# Design review: a minibinder against a bacterial glyoxalase

Target glyoxalase sequence: MKRVGVVLSGCGVYDGAEIHESVITLLALARQGAQAVCFAPDKNQSEVINHLTGEPMAETRNILIEAARIARGAIQPLSEAKADELDALIVPGGFGAAKNLSSFASQGSECHVDVSLQALAQQMHAAGKPLGFICIAPALLPKIFDFPLRLTIGTDIDTAEAIEEMGGEHVPCPVDDIVVDEENKVVTTPAYMLAEDIAQAATGIEKLVERVLVLAS

Starting minibinder sequence, 90 residues: SEEDEYERRMLRVEESTPNPAYNLLLLEILLNAFARRMGIDDELRRELLRELYRRFGGRGPRNYRAAVEELFEKVRRLYREWRRRRGFRR

Predicted starting complex, target first:
Amino acid sequence: MKRVGVVLSGCGVYDGAEIHESVITLLALARQGAQAVCFAPDKNQSEVINHLTGEPMAETRNILIEAARIARGAIQPLSEAKADELDALIVPGGFGAAKNLSSFASQGSECHVDVSLQALAQQMHAAGKPLGFICIAPALLPKIFDFPLRLTIGTDIDTAEAIEEMGGEHVPCPVDDIVVDEENKVVTTPAYMLAEDIAQAATGIEKLVERVLVLAS
Amino acid sequence: SEEDEYERRMLRVEESTPNPAYNLLLLEILLNAFARRMGIDDELRRELLRELYRRFGGRGPRNYRAAVEELFEKVRRLYREWRRRRGFRR
């Protein structure tokens, strides 16, 4: 049984992990007979957003505690993740990828990535293990790795240029498909960067999970 | 002008996302990049982000290009006023 790390950046598209993408990932893993091992940073999220209004709220929330809502309590601090206990790693999107797992939203090409995520992803790659990044999360890859990677976030030209300034090689991709960097075993898909509904988002994510599990064999 | 040139750069986005939430995130990323490029202090940067959220903070804009044009009408005025207070000419 493959053990696949799933890094959740909180709970909710505006201030954490994209719930649809996260649940689709977990469902696809379960259907393929893999074990999801969920992780999240144990720290305060960058902001708390009222999902009805889009407005910031004055409260504070912990990323790990919020992500536990998605994982049904089966989740560990990201700092405790060990690459030698995992066969693959998948990072769903959501604003949390750009605000909690990194400073990409505020700093773009000058951003920093969460040190535990960066270390884990680098260790997984060094061990020849595959990585999957969904939606906006692929934007973190050029900062995690110091070599060019083929990746996608969809077809947004200005965001793609920011990725290429960081050293990534953006490949346009339809909503229902994936981009694979076969040499580096990195799989990416646009999901909600292009999807207009949950069914469109699911098609690409399911392909990503399937391909990540093939690469983990 | 530098701010007009930057607006034209933002308007070259041929295909925004159909997801208004991610259009909002894209605008935030680009507005922060504008602030860095133009040397804008943190006070003005926060004011620009407040204007973004005031106009689009609900579900975000579905029409990215229209949103850029509407936003930059105010951004140009705020930036030019900020420059005048710092003693910049033109």

The site combines a largely hydrophobic surface, including target Phe95, Ile136 and Met193, with the acidic Asp156, Asp158 and Glu196 and the basic Lys99. The binder's second helix supplies most of the starting contacts, with others from its first helix and two loops.

All structures and binding effects described here are computed, and none is measured. Each design makes one substitution in the incumbent, the best design up to that point, and is compared with it.

## I29H

I29H, in the second helix, is expected to reduce affinity sharply. Binder Ile29 rests against target Phe104 and Ala105, whereas the histidine variant cannot be placed reliably on the target. A polar ring probably suits this nonpolar patch poorly, and isoleucine stays.

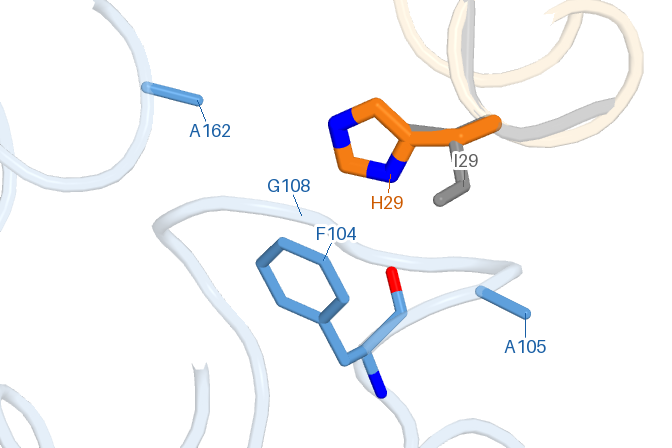
I29H overlaid on the earlier pose, with the old side chain gray, the new one orange, and target Phe104, Ala105, Gly108 and Ala162 blue. Each close-up shows one of several predicted models, with close polar atoms joined by dashes; the description keeps to bonds found in a majority of the models.

## R62E

Predicted affinity rises with the loop substitution R62E, and this design becomes the incumbent. Neither side chain contacts the target consistently. Elsewhere, binder Arg9 gains a salt bridge to target Asp158 and binder Arg12 meets target Ile157, while contacts with target Phe95, Gln107 and Leu194 are lost. The benefit appears indirect, perhaps through the change in overall charge.

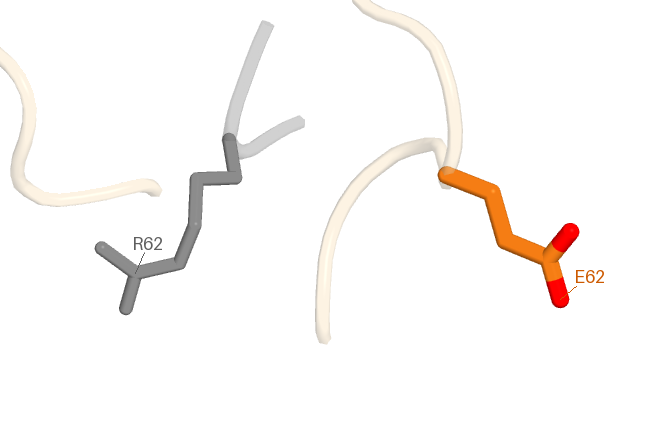
R62E, with the old binder overlaid on the new pose and no target residue near enough to draw.

## N32H

With N32H in the second helix, the design is far less likely to bind, by the model. Binder Asn32 hydrogen-bonds to the backbone of target Ala105 and touches Ser106; the variant has no dependable bound arrangement. The larger ring may be unable to reproduce the amide's geometry, and asparagine is retained.

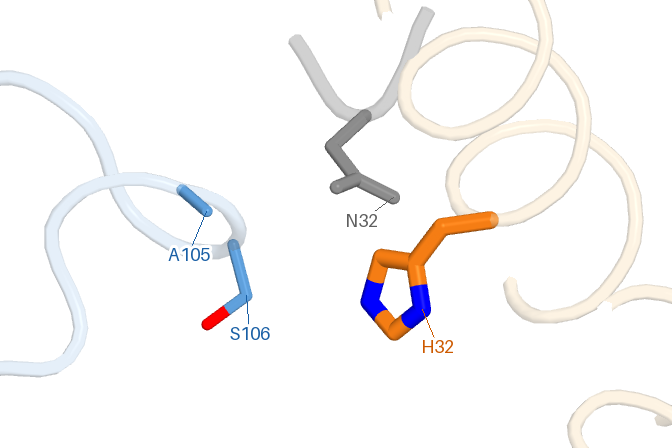
N32H overlaid on the earlier pose, beside target Ala105 and Ser106.

## E28R

Predicted affinity falls steeply with E28R, a charge reversal in the second helix. Binder Glu28 forms a salt bridge with target Lys99 while lying near target Glu47. Arginine inverts this, pairing with Glu47 and bringing positive charge close to Lys99. The lysine pairing seems the more valuable one, and glutamate stays.

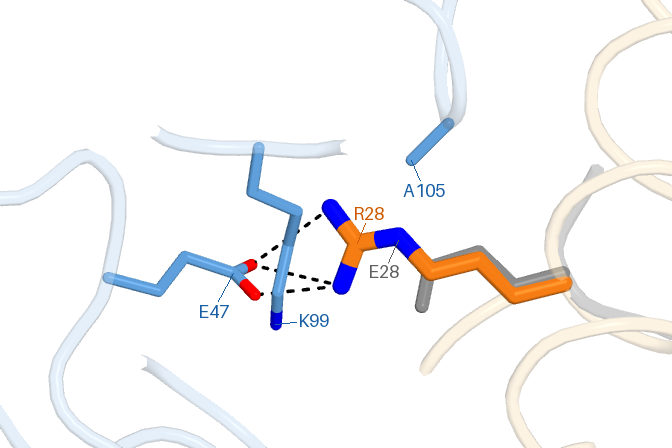
E28R with target Glu47, Lys99 and Ala105.

## R9Q

R9Q, in the first helix, is expected to reduce affinity and is not kept. Binder Arg9 lies against target Asp158 in a salt bridge, while neutral glutamine only grazes it. Binder Arg12, Thr17 and Leu30 also lose contacts, suggesting that a firm hold on Asp158 steadies the surrounding interface.

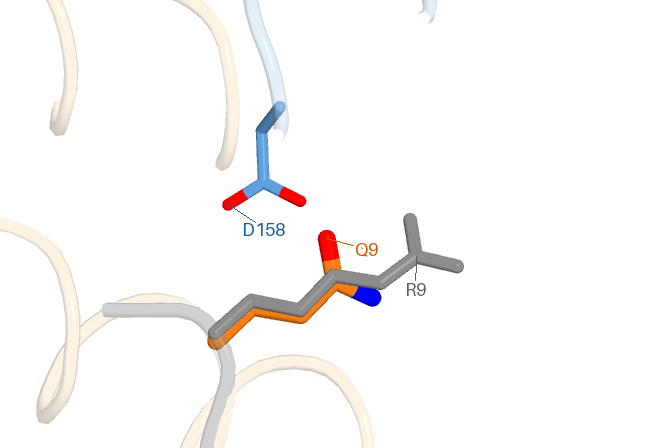
R9Q beside target Asp158.

## Y22L

Y22L, in the second helix, is expected to enhance affinity, and it joins R62E in the incumbent. Binder Leu22 keeps the tyrosine's contacts with target Cys135, Tyr192 and Met193. It gives up those with target Val13, Glu18 and Ile136, along with a hydrogen bond to the Gly94 backbone. These losses do not explain the gain, though a smaller, nonpolar side chain may fit with less strain.

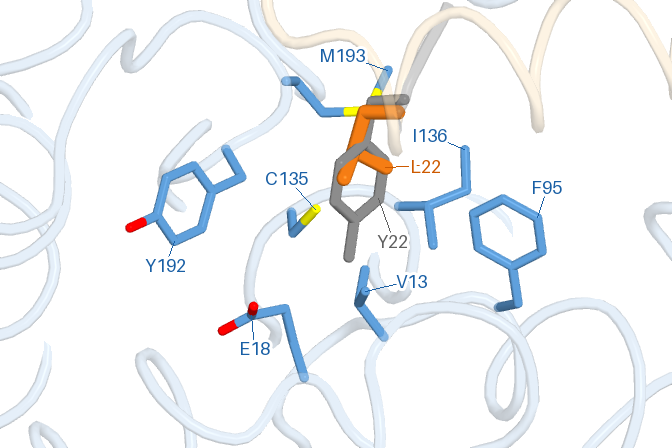
Y22L among target Val13, Glu18, Phe95, Cys135, Ile136, Tyr192 and Met193.

## R9H

Predicted affinity holds about level with R9H in the first helix, so arginine remains. Histidine stays against target Asp158 and replaces the salt bridge with a hydrogen bond. Taken with R9Q, this suggests that a close polar contact matters more here than a full positive charge.

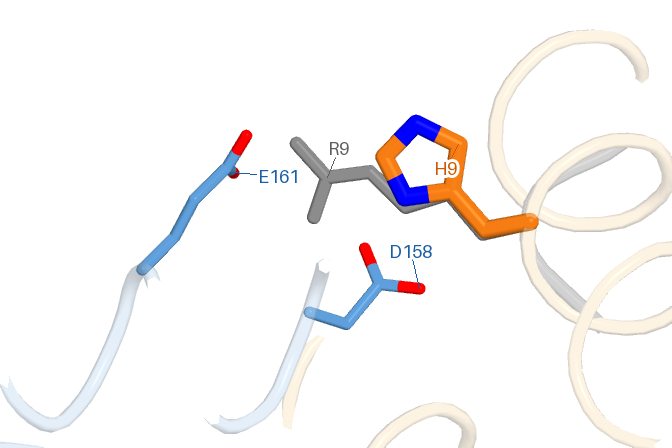
R9H with target Asp158 and Glu161.

## P18Y

P18Y, in the loop between the first two helices, makes binding less likely by the model. Tyrosine keeps the proline's contact with target Glu196 and adds Leu194, but binder Thr17 loses its packing against target Met193. Proline, which is retained, may contribute more by restraining the loop than tyrosine does by covering extra surface.

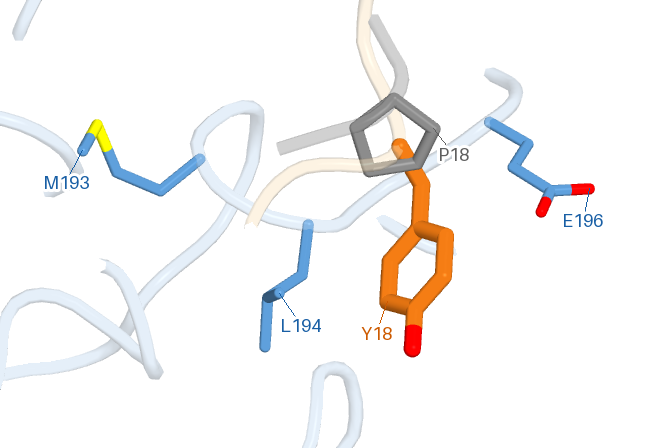
P18Y with target Met193, Leu194 and Glu196.

## N32D

Predicted affinity falls with N32D in the second helix, and the incumbent stands. Aspartate loses the hydrogen bond to the backbone of target Ala105 and only brushes that residue and Ser106. It matches asparagine in size but lacks the amide's hydrogen-bond donor, which is a plausible cause.

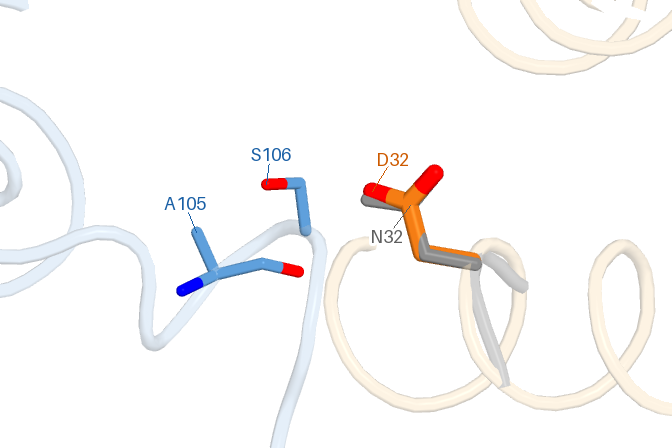
N32D beside target Ala105 and Ser106.

## L26D

L26D, in the second helix, is expected to reduce affinity greatly and is discarded. Binder Leu26 sits against target Asp156 and Met193. Aspartate gives up that packing and puts a negative charge beside Asp156, so poor fit and repulsion probably both contribute.

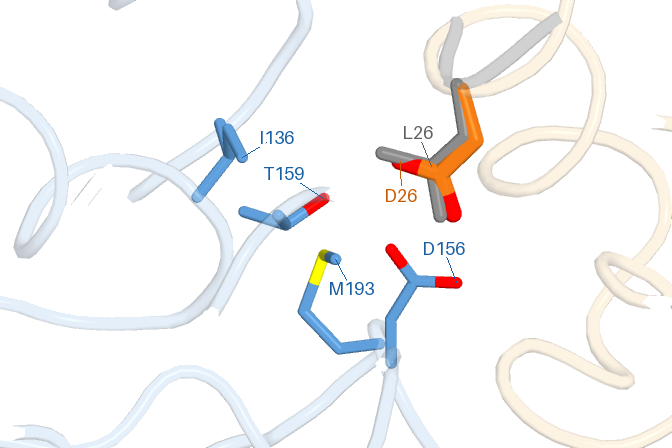
L26D with target Ile136, Asp156, Thr159 and Met193.

## L26Y

With L26Y at the same position, predicted affinity falls a long way. Tyrosine still touches target Asp156 and Met193, but binder Arg9, Arg12 and Thr17 lose packing contacts. The bulky ring may shift the first helix and its adjoining loop against the target. Leucine stays.

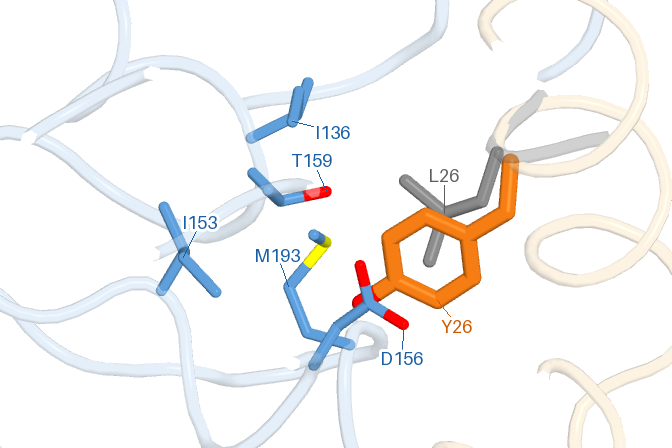
L26Y with target Ile136, Ile153, Asp156, Thr159 and Met193.

## L11Y

L11Y, in the first helix, leaves predicted affinity essentially unchanged and is not adopted. Neither leucine nor tyrosine makes a lasting contact with the target, consistent with a position outside the interface.

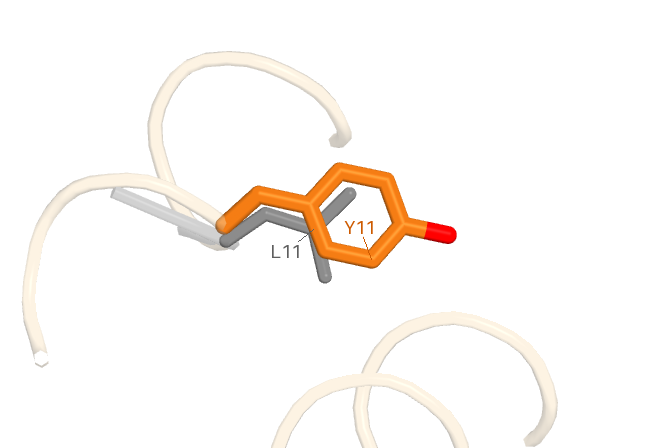
L11Y, with no target residue near enough to draw.

## A21E

With A21E, early in the second helix, the design is about as likely to bind as the incumbent, by the model. Both side chains touch target Val13 and Tyr14. There seems to be room for glutamate, but it finds no new partner, and alanine remains.

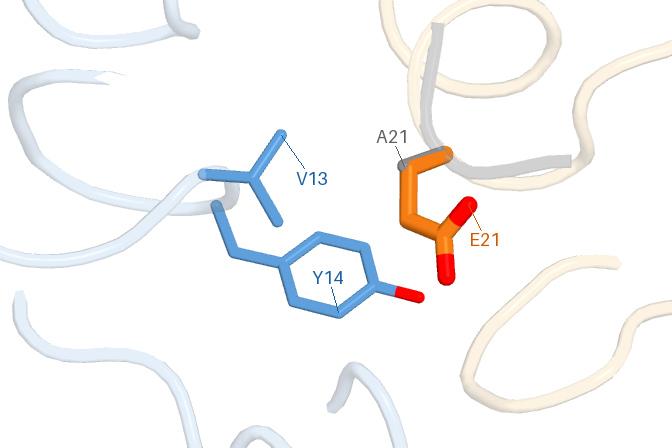
A21E beside target Val13 and Tyr14.

## P18K

The loop substitution P18K is expected to reduce affinity severely and is dropped. Lysine adds a salt bridge to the existing contact with target Glu196. However, binder Arg9 switches from target Asp158 to Glu161, and binder Arg12 leaves target Ile157. Losing proline's rigidity may disturb the first helix more than the new ion pair can repay.

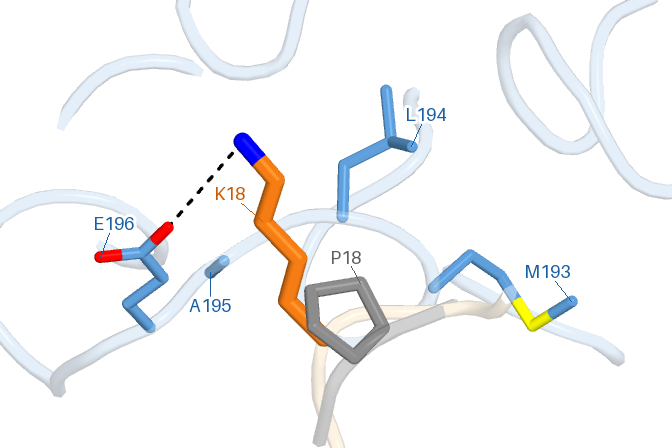
P18K with target Met193, Leu194, Ala195 and Glu196.

## Y53R

Predicted affinity hardly moves with Y53R in the third helix, so tyrosine stays. Binder Tyr53 hydrogen-bonds to target Lys99, whereas arginine forms a salt bridge with target Glu47 while sitting near that lysine. Attraction and repulsion may roughly cancel.

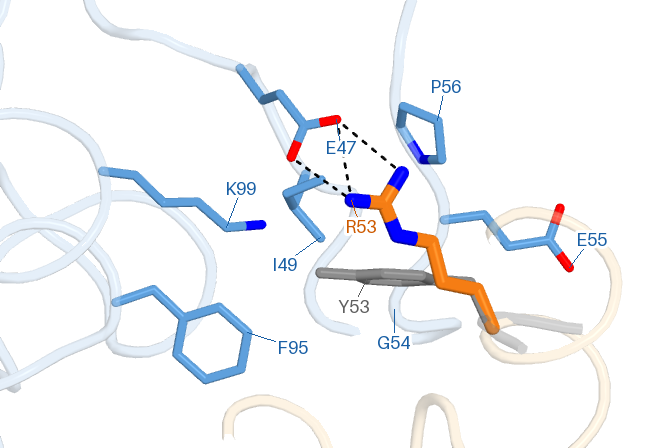
Y53R among target residues including Glu47, Glu55, Phe95 and Lys99.

## E2D

E2D, at the start of the first helix, is expected to have little effect on affinity and is not carried forward. It shortens the side chain while preserving its charge, and neither version engages the target steadily.

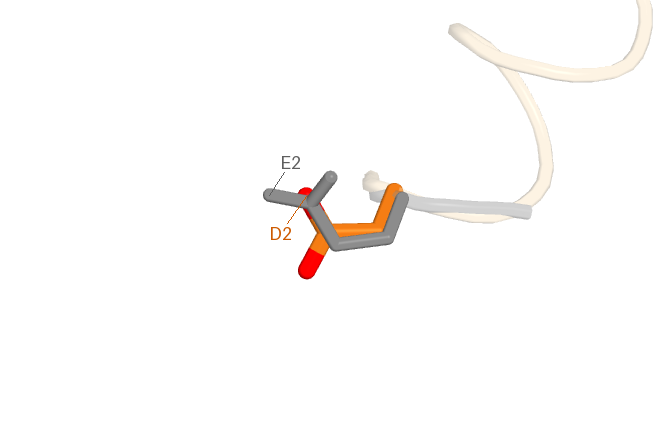
E2D, with no target residue within drawing range.

## L24A

Predicted affinity stays about the same with L24A in the second helix, leaving the incumbent in place. Binder Leu24 contacts target Tyr14 and Phe95, while alanine only skims Phe95. Binder Tyr53 also trades its hydrogen bond to target Lys99 for contact with Pro56. The leucine's packing appears dispensable.

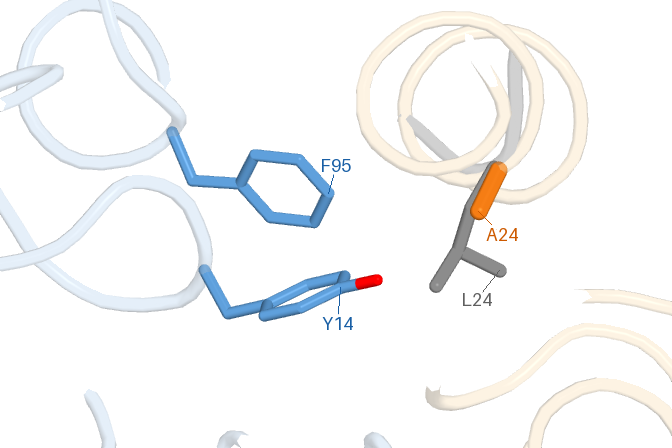
L24A beside target Tyr14 and Phe95.

## P18D

By the model, the design with P18D in the loop is less likely to bind, and proline is kept. Aspartate loses the contact with target Glu196, binder Thr17 lets go of target Met193, and binder Leu22 leaves target Cys135. Repulsion from Glu196 may contribute, but aromatic, basic and acidic replacements all lower predicted affinity, pointing to loop shape as the shared cause.

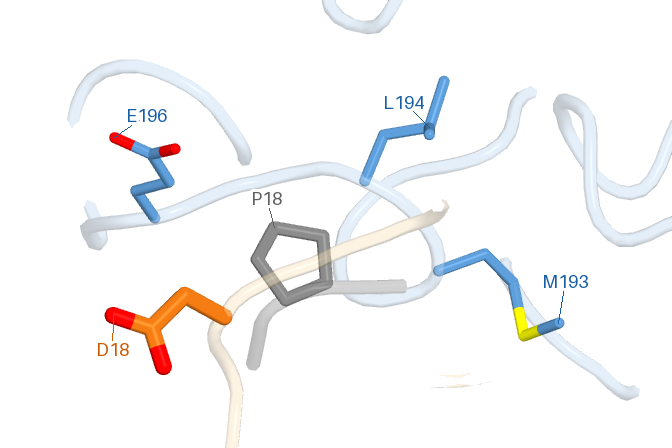
P18D with target Met193, Leu194 and Glu196.

## R62E+Y22L

The best design overall is R62E+Y22L. It is far more likely to bind than the starting design, by the model, and its interface is predicted with confidence.

Final sequence: SEEDEYERRMLRVEESTPNPALNLLLLEILLNAFARRMGIDDELRRELLRELYRRFGGRGPENYRAAVEELFEKVRRLYREWRRRRGFRR

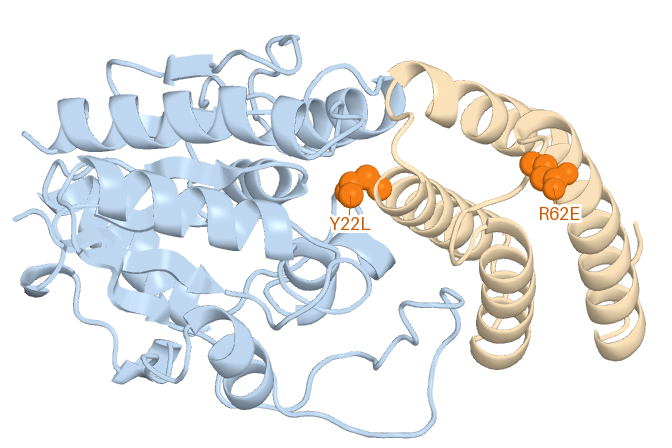
The final complex, with the target pale blue, the binder pale orange and the R62E+Y22L side chains as orange spheres.

## What this target wants from a binder

The predictions favor a second helix with medium-sized aliphatic side chains: binder Leu22 against target Cys135, Tyr192 and Met193, binder Leu26 against target Asp156 and Met193, and binder Ile29 against target Phe104 and Ala105. They also favor an acid at binder position 28 for target Lys99 and asparagine at 32 for the target Ala105 backbone.

Beyond that helix, they prefer proline at binder position 18, arginine or histidine at 9 to hold target Asp158, and glutamate over arginine at 62. Binder positions 2, 11, 21, 24 and 53 each tolerate the one substitution tried.

The predictions argue against polar rings at binder positions 22, 26, 29 and 32, aspartate at 26 or 32, glutamine at 9, and new salt bridges that come at the cost of binder Pro18 or Glu28.